# Nanobody substitutions against a YgiT-type zinc finger protein

A protein surface that mixes exposed nonpolar side chains with charged ones poses a chemical problem: a binder has to cover the greasy parts without burying polar groups that have no partner. The mostly helical site studied here was such a surface. It belongs to a YgiT-type zinc finger protein from Aggregatilinea, and the sequence used may be one domain of that protein.

Target sequence: MATCTVCGGKMKSAREDVVRVIEGQPVRVLDLSVNKCTVCGAITLKRWFSLKEIDAMLQDRLKHTQFDAITWEQLISEYALPAMMIM

Starting nanobody (VHH): QVQLQESGGGSVQPGGSLTLSCAASGYTSSSRPMGWFRQAPGKENEGVAAISTSGSYTTYADSVKGRFTISRDNAKDTVYLRMNSLKPEDTAIYYCASLKYDSSTGSFIFYWGQGTQVTVSS

Structure prediction before any mutation:
């Protein structure tokens, strides 16, 4: 069971909206599956993706489409395989 | 049910070129990222190249960068791997793969083709 690196509390699965800033543009990733501390609310990503991979996917998508929000399911459905290879 | 069919494999001399194709059916491949993996005799399966659903984002293994190019034609539900400057170490069975994210479990489902042999030897 994961413990919170901020406060030592228990971590539980949750779904959260996360804001990323891509070249000065805020973009919301909706309904992201995360681990969240039950005590302090700190959020960490699941082991498959980091913020680096998420930012790379958002950066590429913004080159071709204007948007300010996207669901996690849609983003990962478009990018998962090439993003996994840069890990 | 997703089905992936590879074609274009064969034997070639070092320095030669081949283009592999992977036709997808049973769903629209334009909704899924796709890629190529390979397995040489006595070695682990390794990723070679992958491409996003739109075709705009591509990644390559370091060993093939500058020699291989992945592309897709979504009107034909087909992904291509153009392989130039082939070396004996590129000899392997090449597998097409497609990836689906299952949001209910948070897991990825890989769909694999049956493989096509590429042999590079003099």
């Amino acid at each position: 069971m994961a413990t919170c690196t901020v406060c030592g509390g228990k971590m539980k699965s949750a779904r959260e909206d996360v804001v990323r800033v891509i070249e000065g543009q805020p973009v919301r990733v909706l309904d992201l599956s995360v681990n969240k501390c039950t005590v302090c609310g700190a959020i960490t990503l699941k082991r498959w993706f980091s913020l680096k991979e998420i930012d790379a996917m958002l950066q590429d998508r913004l080159k071709h489409t204007q948007f300010d929000a996207i669901t996690w399911e849609q983003l990962i459905s478009e990018y998962a395989l090439p993003a996994m290879m840069i890990m | 049910q997703v089905q992936l069919q590879e074609s274009g494999g064969g034997s070639v001399q070092p320095g030669g070129s081949l283009t592999l194709s992977c036709a997808a059916s049973g769903y629209t491949s334009s909704s899924r990222p796709m890629g190529w993996f390979r397995q040489a005799p006595g070695k682990e399966n390794e990723g070679v190249a992958a491409i996003s659903t739109s075709g705009s984002y591509t990644t390559y293994a370091d060993s093939v960068k500058g020699r291989f190019t992945i592309s897709r034609d979504n009107a034909k539900d087909t992904v291509y791997l153009r392989m130039n400057s082939l070396k004996p170490e590129d000899t392997a069975i090449y597998y097409c793969a497609s990836l689906k994210y299952d949001s209910s479990t948070g897991s990825f489902i890989f769909y694999w083709g049956q493989g096509t042999q590429v042999t590079v030897s003099s």

All structures and binding effects below were predicted by computation, not measured. Each variant was built on the best design so far, called the incumbent, and compared with it. Numbering is sequential along each chain and follows no antibody scheme. Substitutions were always in the binder, and target residues are labelled as such.

## 1. S56E

S56 in CDR2 hydrogen-bonded to target D60 and lay against target H64. Once S56E was made, the predicted interaction with the target was undermined. The variant could not be placed reliably on the target. Glutamate probably brought an unwelcome negative charge near D60, and was also too long to copy the serine's hydrogen bond.

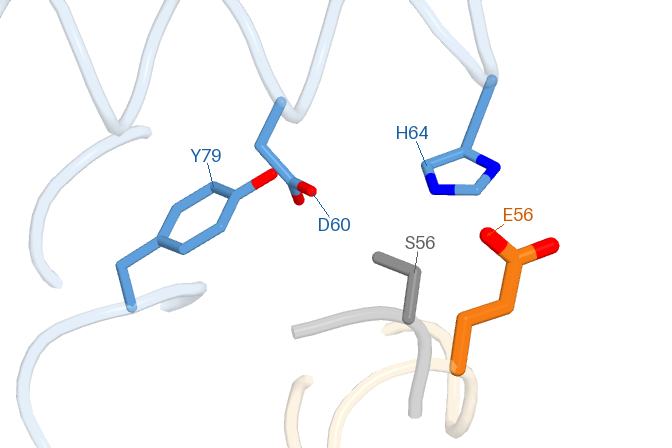
S56E near target D60, H64 and Y79, with the old side chain in gray, the new one in orange and target residues in blue. In every panel, a dashed line is a polar contact in that particular model; the description keeps to bonds found in a majority of the models.

## 2. F108I

F108 in CDR3 rested on a nonpolar patch made by target W48, F49, I76, A80 and M84. The F108I variant's affinity was estimated to be close to that of the incumbent, which was retained.

I108 reached only target F49. Elsewhere, binder T53 gained a hydrogen bond to the backbone of target S77, and binder P33 lost touch with target E78. The ring's broad coverage was apparently dispensable, at least with another hydrophobic residue in its place.

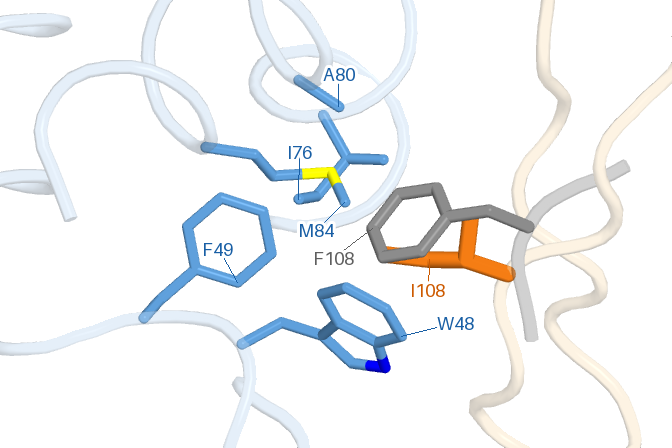
F108I with target W48, F49, I76, A80 and M84.

## 3. R32K, A50S, S52T

R32 in CDR1 only grazed target S77. In CDR2, A50 sat against target L81, P82 and M85, and S52 against target Y79. With the three substitutions together, predicted binding weakened, and no dependable complex emerged. A hydroxyl in the nonpolar surroundings of position 50 or a branched side chain at 52 could have been responsible, but the effects could not be separated.

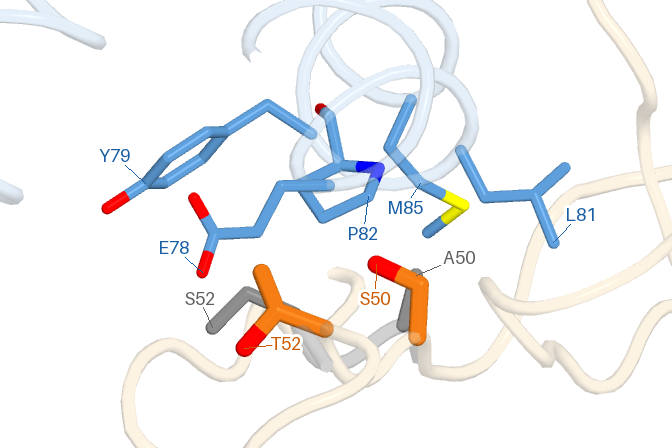
A50S and S52T with target E78, Y79, L81, P82 and M85.

## 4. S56K, Y57T, Y101M

Alongside S56 and its bond to target D60, Y57 in CDR2 covered target D60, Y79 and P82. Y101 in CDR3 met target W72 and I76. The triple variant was expected to show weaker binding than the incumbent, and its position on the target was uncertain. Lysine might seem a natural partner for D60, but any benefit was hidden in a change that also removed the serine and both aromatic rings.

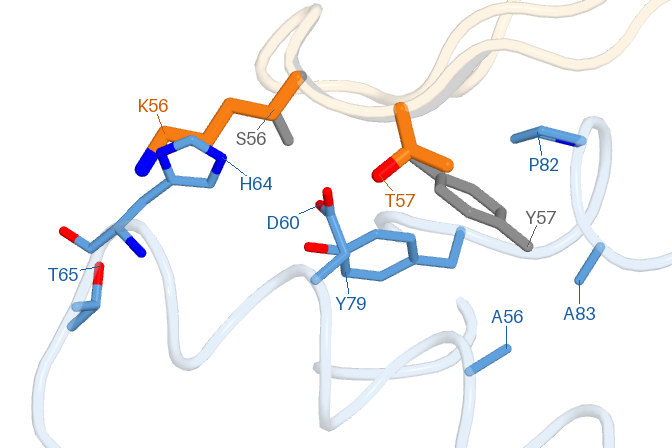
Y57T and S56K, laid onto the earlier design's pose, near target D60, H64, Y79 and P82.

## 5. P33N, Y101T, F108T

P33 in CDR1 nestled against target S77, E78 and L81, while Y101 and F108 made much of CDR3's nonpolar contact. The computed call on P33N, Y101T and F108T together was worse binding. No trustworthy arrangement was found. Small polar residues probably could not replace so much hydrophobic surface, though no single substitution could be blamed.

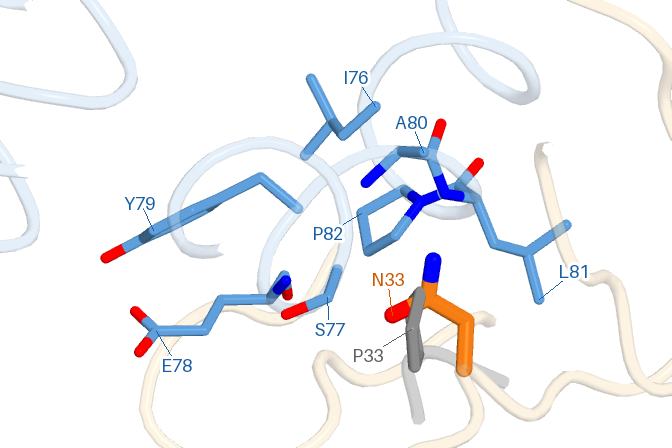
P33N beside the target segment from I76 to P82.

## 6. S56L

This variant exchanged the serine next to target D60 and H64 for an uncharged, nonpolar residue. Were the binder to take on S56L, the predicted result would be a loss of binding. The model did not settle on a binding mode. Leucine cannot hydrogen-bond through its side chain, so charge repulsion was probably not the whole explanation for S56E: both substitutions added bulk and removed the hydroxyl.

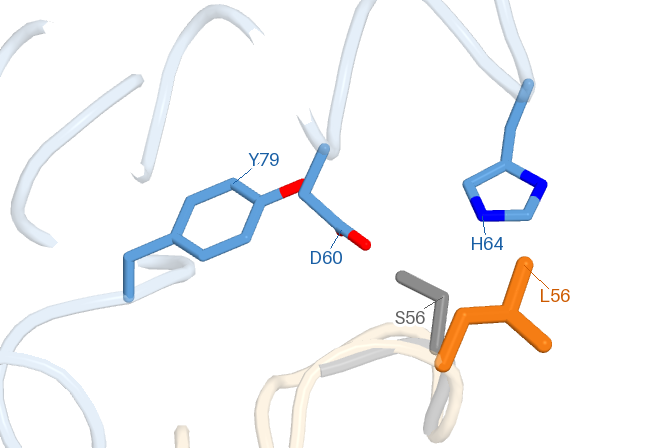
S56L, laid onto the earlier design's pose, with target D60, H64 and Y79.

## 7. S107D

S107 in CDR3 had no consistent contact with the target. Once S107D was made, the modelled interaction was preserved at about the incumbent's level, and the substitution was not kept.

D107 hydrogen-bonded to target W48, and binder T53 gained a bond to the backbone of target S77. An exposed hydrogen bond often does little more than replace one to water, which may explain the lack of gain.

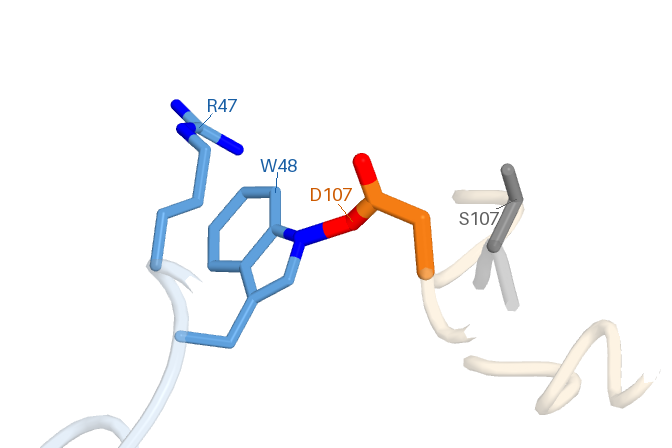
S107D near target R47 and W48.

## 8. T59Y

T59 in CDR2 hydrogen-bonded to the backbone of target P82 and touched target P82 and I86. The T59Y variant's affinity was estimated to be higher than the incumbent's, and it became the new incumbent.

Y59 gave up the hydrogen bond but spread across target P82, M85 and I86, and binder Y57 now reached I86 too. In this pose, covering more of the nonpolar C-terminal stretch seems to have outweighed the lost bond.

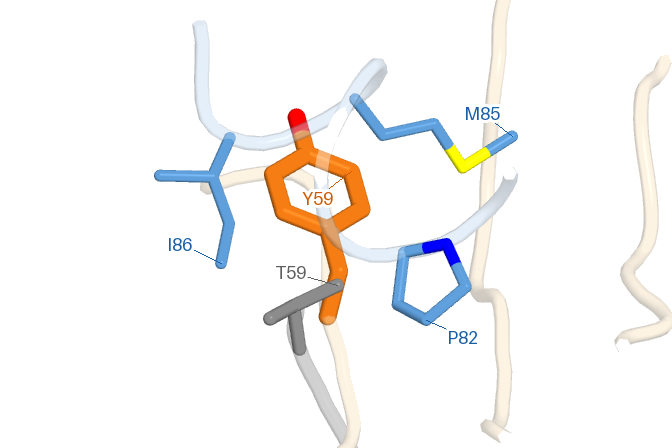
T59Y with target P82, M85 and I86.

## 9. S52I

S52 lay against target Y79. With S52I, predicted binding weakened sharply, and the variant had no well-defined place on the target. Isoleucine can suit an aromatic neighbour, but it branches close to the backbone and lacks a polar group. Either feature may have been a poor fit here, and the threonine in variant 3 shared the branching.

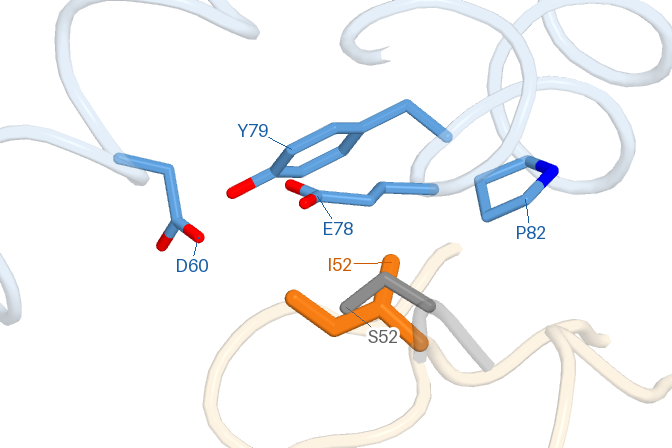
S52I with target D60, E78, Y79 and P82.

## 10. G35R, Y57G, F108G

G35 in CDR1 brushed target L81. Y57 contacted target D60, Y79, P82 and I86, and F108 covered the patch around target I76 and A80. This variant was expected to show far weaker binding than the incumbent. No credible complex was obtained. Deleting both rings while putting a long, charged side chain near a leucine offered several plausible causes, none tested alone.

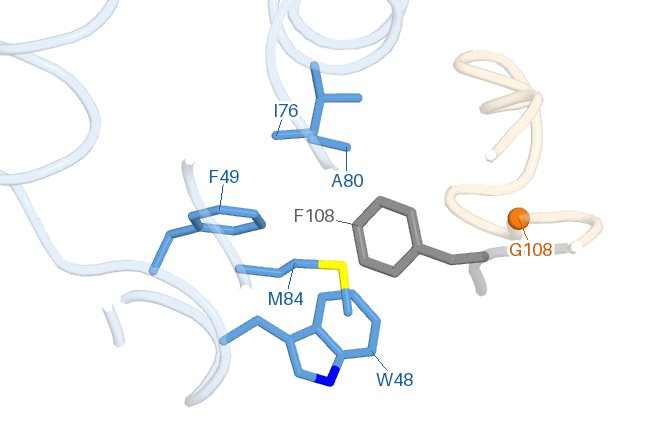
F108G, laid onto the earlier design's pose, with target W48, F49, I76, A80 and M84.

## 11. P33K

P33 sat against target S77, E78 and L81. For P33K, the computed call was much worse binding, with no reliable docking. Although E78 offered an opposite charge nearby, a long, flexible lysine was probably a poor match for a close-fitting spot. Losing proline may also have loosened CDR1.

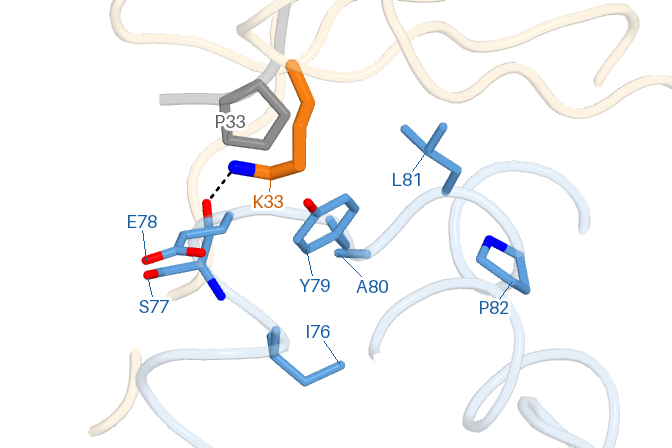
P33K with target S77, E78, Y79, A80 and L81.

## 12. Y101Q

In the incumbent, Y101 leaned on target W72, E73 and I76. Were the binder to take on Y101Q, the predicted result would be a large loss of binding. The variant's placement was unresolved. Glutamine presumably lacked the broad, flat face needed against the tryptophan and isoleucine. This fitted variants 4 and 5, which had also removed the ring.

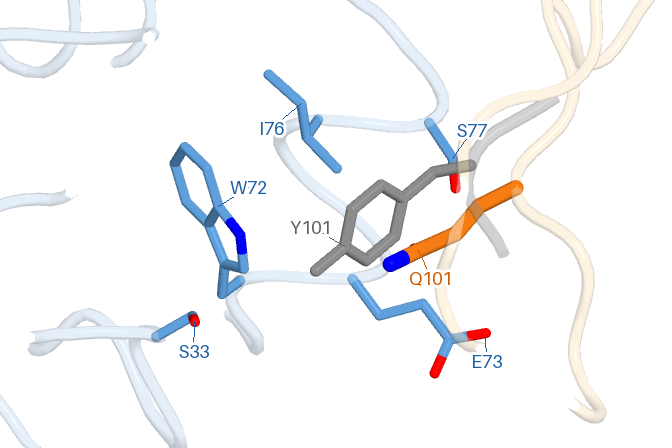
Y101Q, laid onto the earlier design's pose, near target W72, E73, I76 and S77.

## 13. Y57Q, S107D, F110Q

Y57 spanned target D60, Y79, P82 and I86, S107 had no lasting contact, and F110 in CDR3 had met target L81 in the starting design. Once these substitutions were made, the predicted interaction was severely undermined, leaving no convincing pose. S107D alone had been neutral on the previous incumbent, so suspicion fell on one or both of the swaps from an aromatic ring to glutamine.

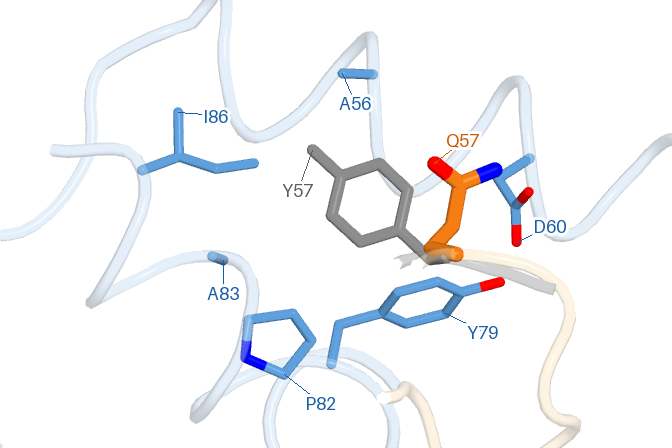
Y57Q, laid onto the earlier design's pose, near target D60, Y79, P82 and I86.

## 14. S56G

Glycine removed the side chain that bonded to target D60 and touched target H64. The S56G variant's affinity was estimated to be lower than the incumbent's, and its binding mode remained unclear. Crowding could not explain this result. The simplest reading of all the variants at position 56 was that the serine's hydrogen bond mattered, although glycine may also have made the loop more mobile.

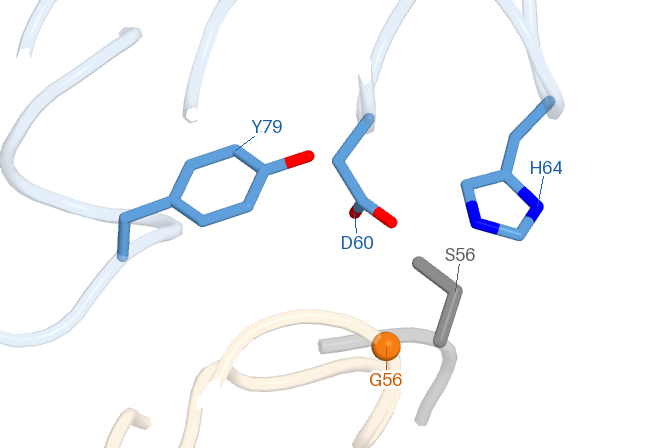
S56G with target D60, H64 and Y79.

## 15. S52N

S52, the neighbour of target Y79, was this time replaced by a somewhat larger polar residue. With S52N, predicted binding improved, and the variant became the incumbent, carrying T59Y with it.

N52 still lay against Y79, but the pose shifted. Binder P33 left target L81 for Y79 and A80, and binder framework residue F37 moved from target L81 and M85 to M84. The contacts of N52 itself did not explain the gain. Unlike isoleucine, asparagine is polar and unbranched next to the backbone, which may have allowed a better overall fit.

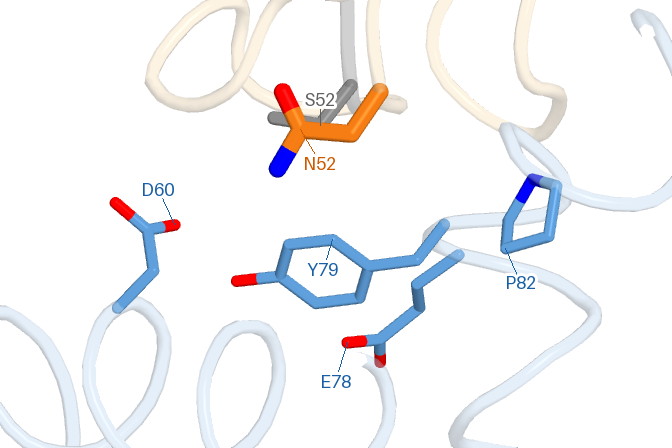
S52N with target D60, E78, Y79 and P82.

## 16. Y59N

In the shifted pose, Y59 touched target L81 and M85. The Y59N variant was expected to show binding on par with the incumbent, so tyrosine stayed.

N59 contacted target P82 and hydrogen-bonded to its backbone, as threonine had. Binder P33 and F37 returned to target L81, and binder A50 to target P82, while P33 lost target S77, Y79 and A80. With N52 present, a backbone bond and these rearranged contacts apparently made up for the ring.

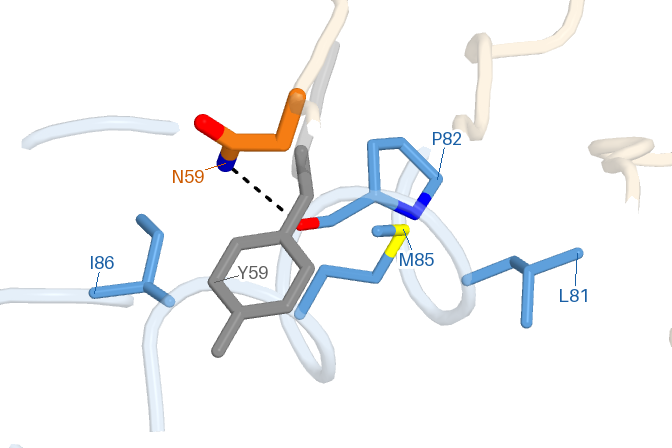
Y59N with target L81, P82, M85 and I86.

## 17. S103L

S103 in CDR3 hydrogen-bonded through its backbone to target R15 and touched target E73. The computed call on S103L was worse binding.

L103 kept the contact with E73 but not the bond to R15, and binder P33 lost target Y79. A side-chain change can break a backbone bond by moving the loop, and leucine probably did so while offering little to these charged neighbours.

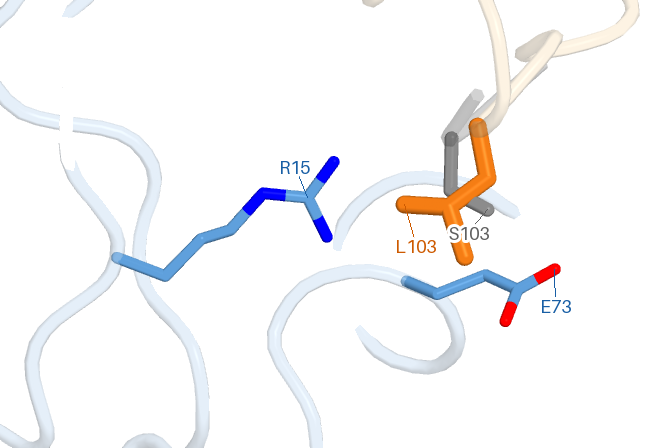
S103L with target R15 and E73.

## 18. A50I, G106D, F110I

A50 now contacted target L81 and M84, G106 in CDR3 skimmed target W48, and F110 lay on target M84 and M87. Were the binder to take on all three substitutions, the predicted result would be a large improvement in binding. The variant became the incumbent.

I50 fitted against target M84 and M85, and I110 kept the contacts with M84 and M87. D106 formed a salt bridge with target R15 and a hydrogen bond to target S33. Binder G47, in the framework, gained a backbone-to-backbone bond with target M85, and Y59 bonded to the backbone of target Y79. Target L81 passed from binder Y57 and Y59 to F108, which lost target A83.

Pairing a charge at the polar edge and fitting aliphatic side chains to the methionines could both have helped. No variant isolated their contributions.

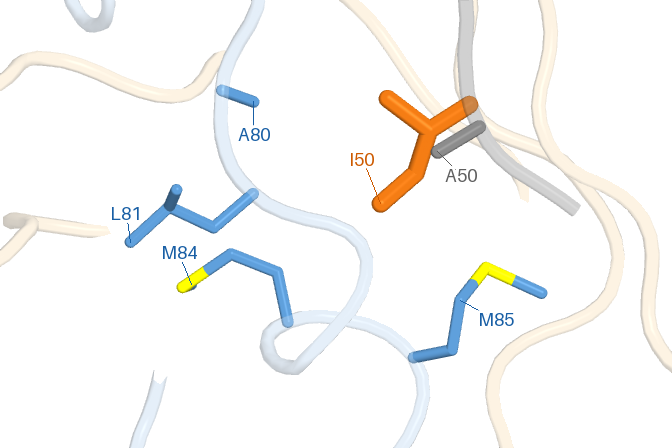
A50I with target A80, L81, M84 and M85.

## 19. L99W

L99 in CDR3 made only glancing contact with target A80 and M84. Once L99W was made, the predicted interaction was undermined, and the incumbent stood.

W99 pressed on target M84, but binder I50 lost that residue, Y59 lost its bond to the backbone of target Y79, and F108 lost target A80. New contacts appeared from binder F37, I50 and Y57 to target M85, A80 and A56 respectively. The bulky indole seems to have displaced neighbours that had fitted better before.

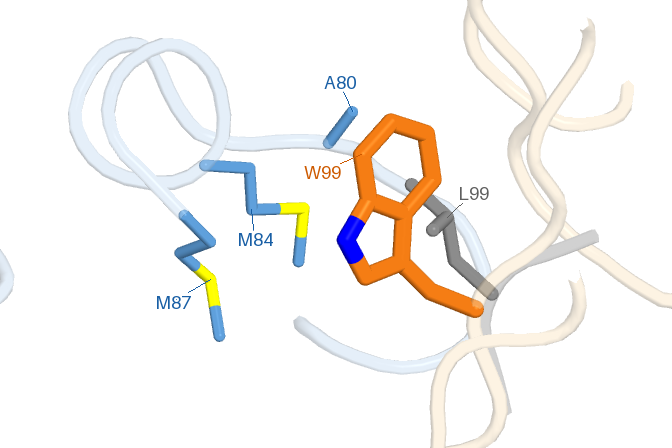
L99W with target A80, M84 and M87.

## The final design

Variant 18 was the best overall, carrying A50I, S52N, T59Y, G106D and F110I. It was predicted to bind far better than the starting design, and its interface was modelled with confidence.

Final sequence: QVQLQESGGGSVQPGGSLTLSCAASGYTSSSRPMGWFRQAPGKENEGVAIINTSGSYTYYADSVKGRFTISRDNAKDTVYLRMNSLKPEDTAIYYCASLKYDSSTDSFIIYWGQGTQVTVSS

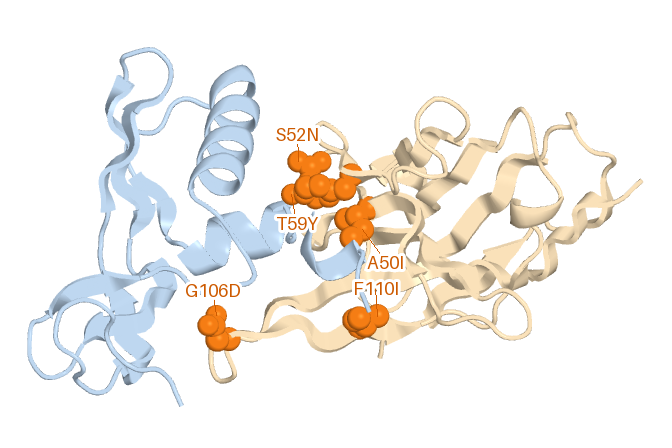
The whole final complex, with the target in pale blue, the binder in pale orange and side chains that differ from the start as orange spheres.

## What this target wants from a binder

The predictions favored nonpolar cover over the target's C-terminal region. Binder I50, F108 and I110 gathered around target M84, while F37, I110 and framework W112 met target M87. Aliphatic residues served at 50 and 110, and isoleucine was tolerated at 108 in the starting design. Compact P33 fitted against target residues 77 to 80, and Y101 against target E73, I76 and S77. Y57, over target D60 and Y79, also looked worth keeping, though it was only ever changed alongside other residues. Position 59 did comparably with tyrosine or asparagine once N52 was present.

At the polar positions, the models favored serine at 56 for target D60, asparagine at 52 beside target Y79, and serine at 103 with its backbone bonded to target R15. Aspartate at 106, paired with target R15 and S33, belonged to the best combination. Backbone bonds from binder T53 to target E78 and from G47 to target M85 completed the interface.

The predictions disfavored replacing S56, putting lysine at 33 or glutamine at 101, and adding hydrophobic bulk as isoleucine at 52, leucine at 103 or tryptophan at 99. A new contact was not enough on its own to raise predicted binding, especially when it displaced others.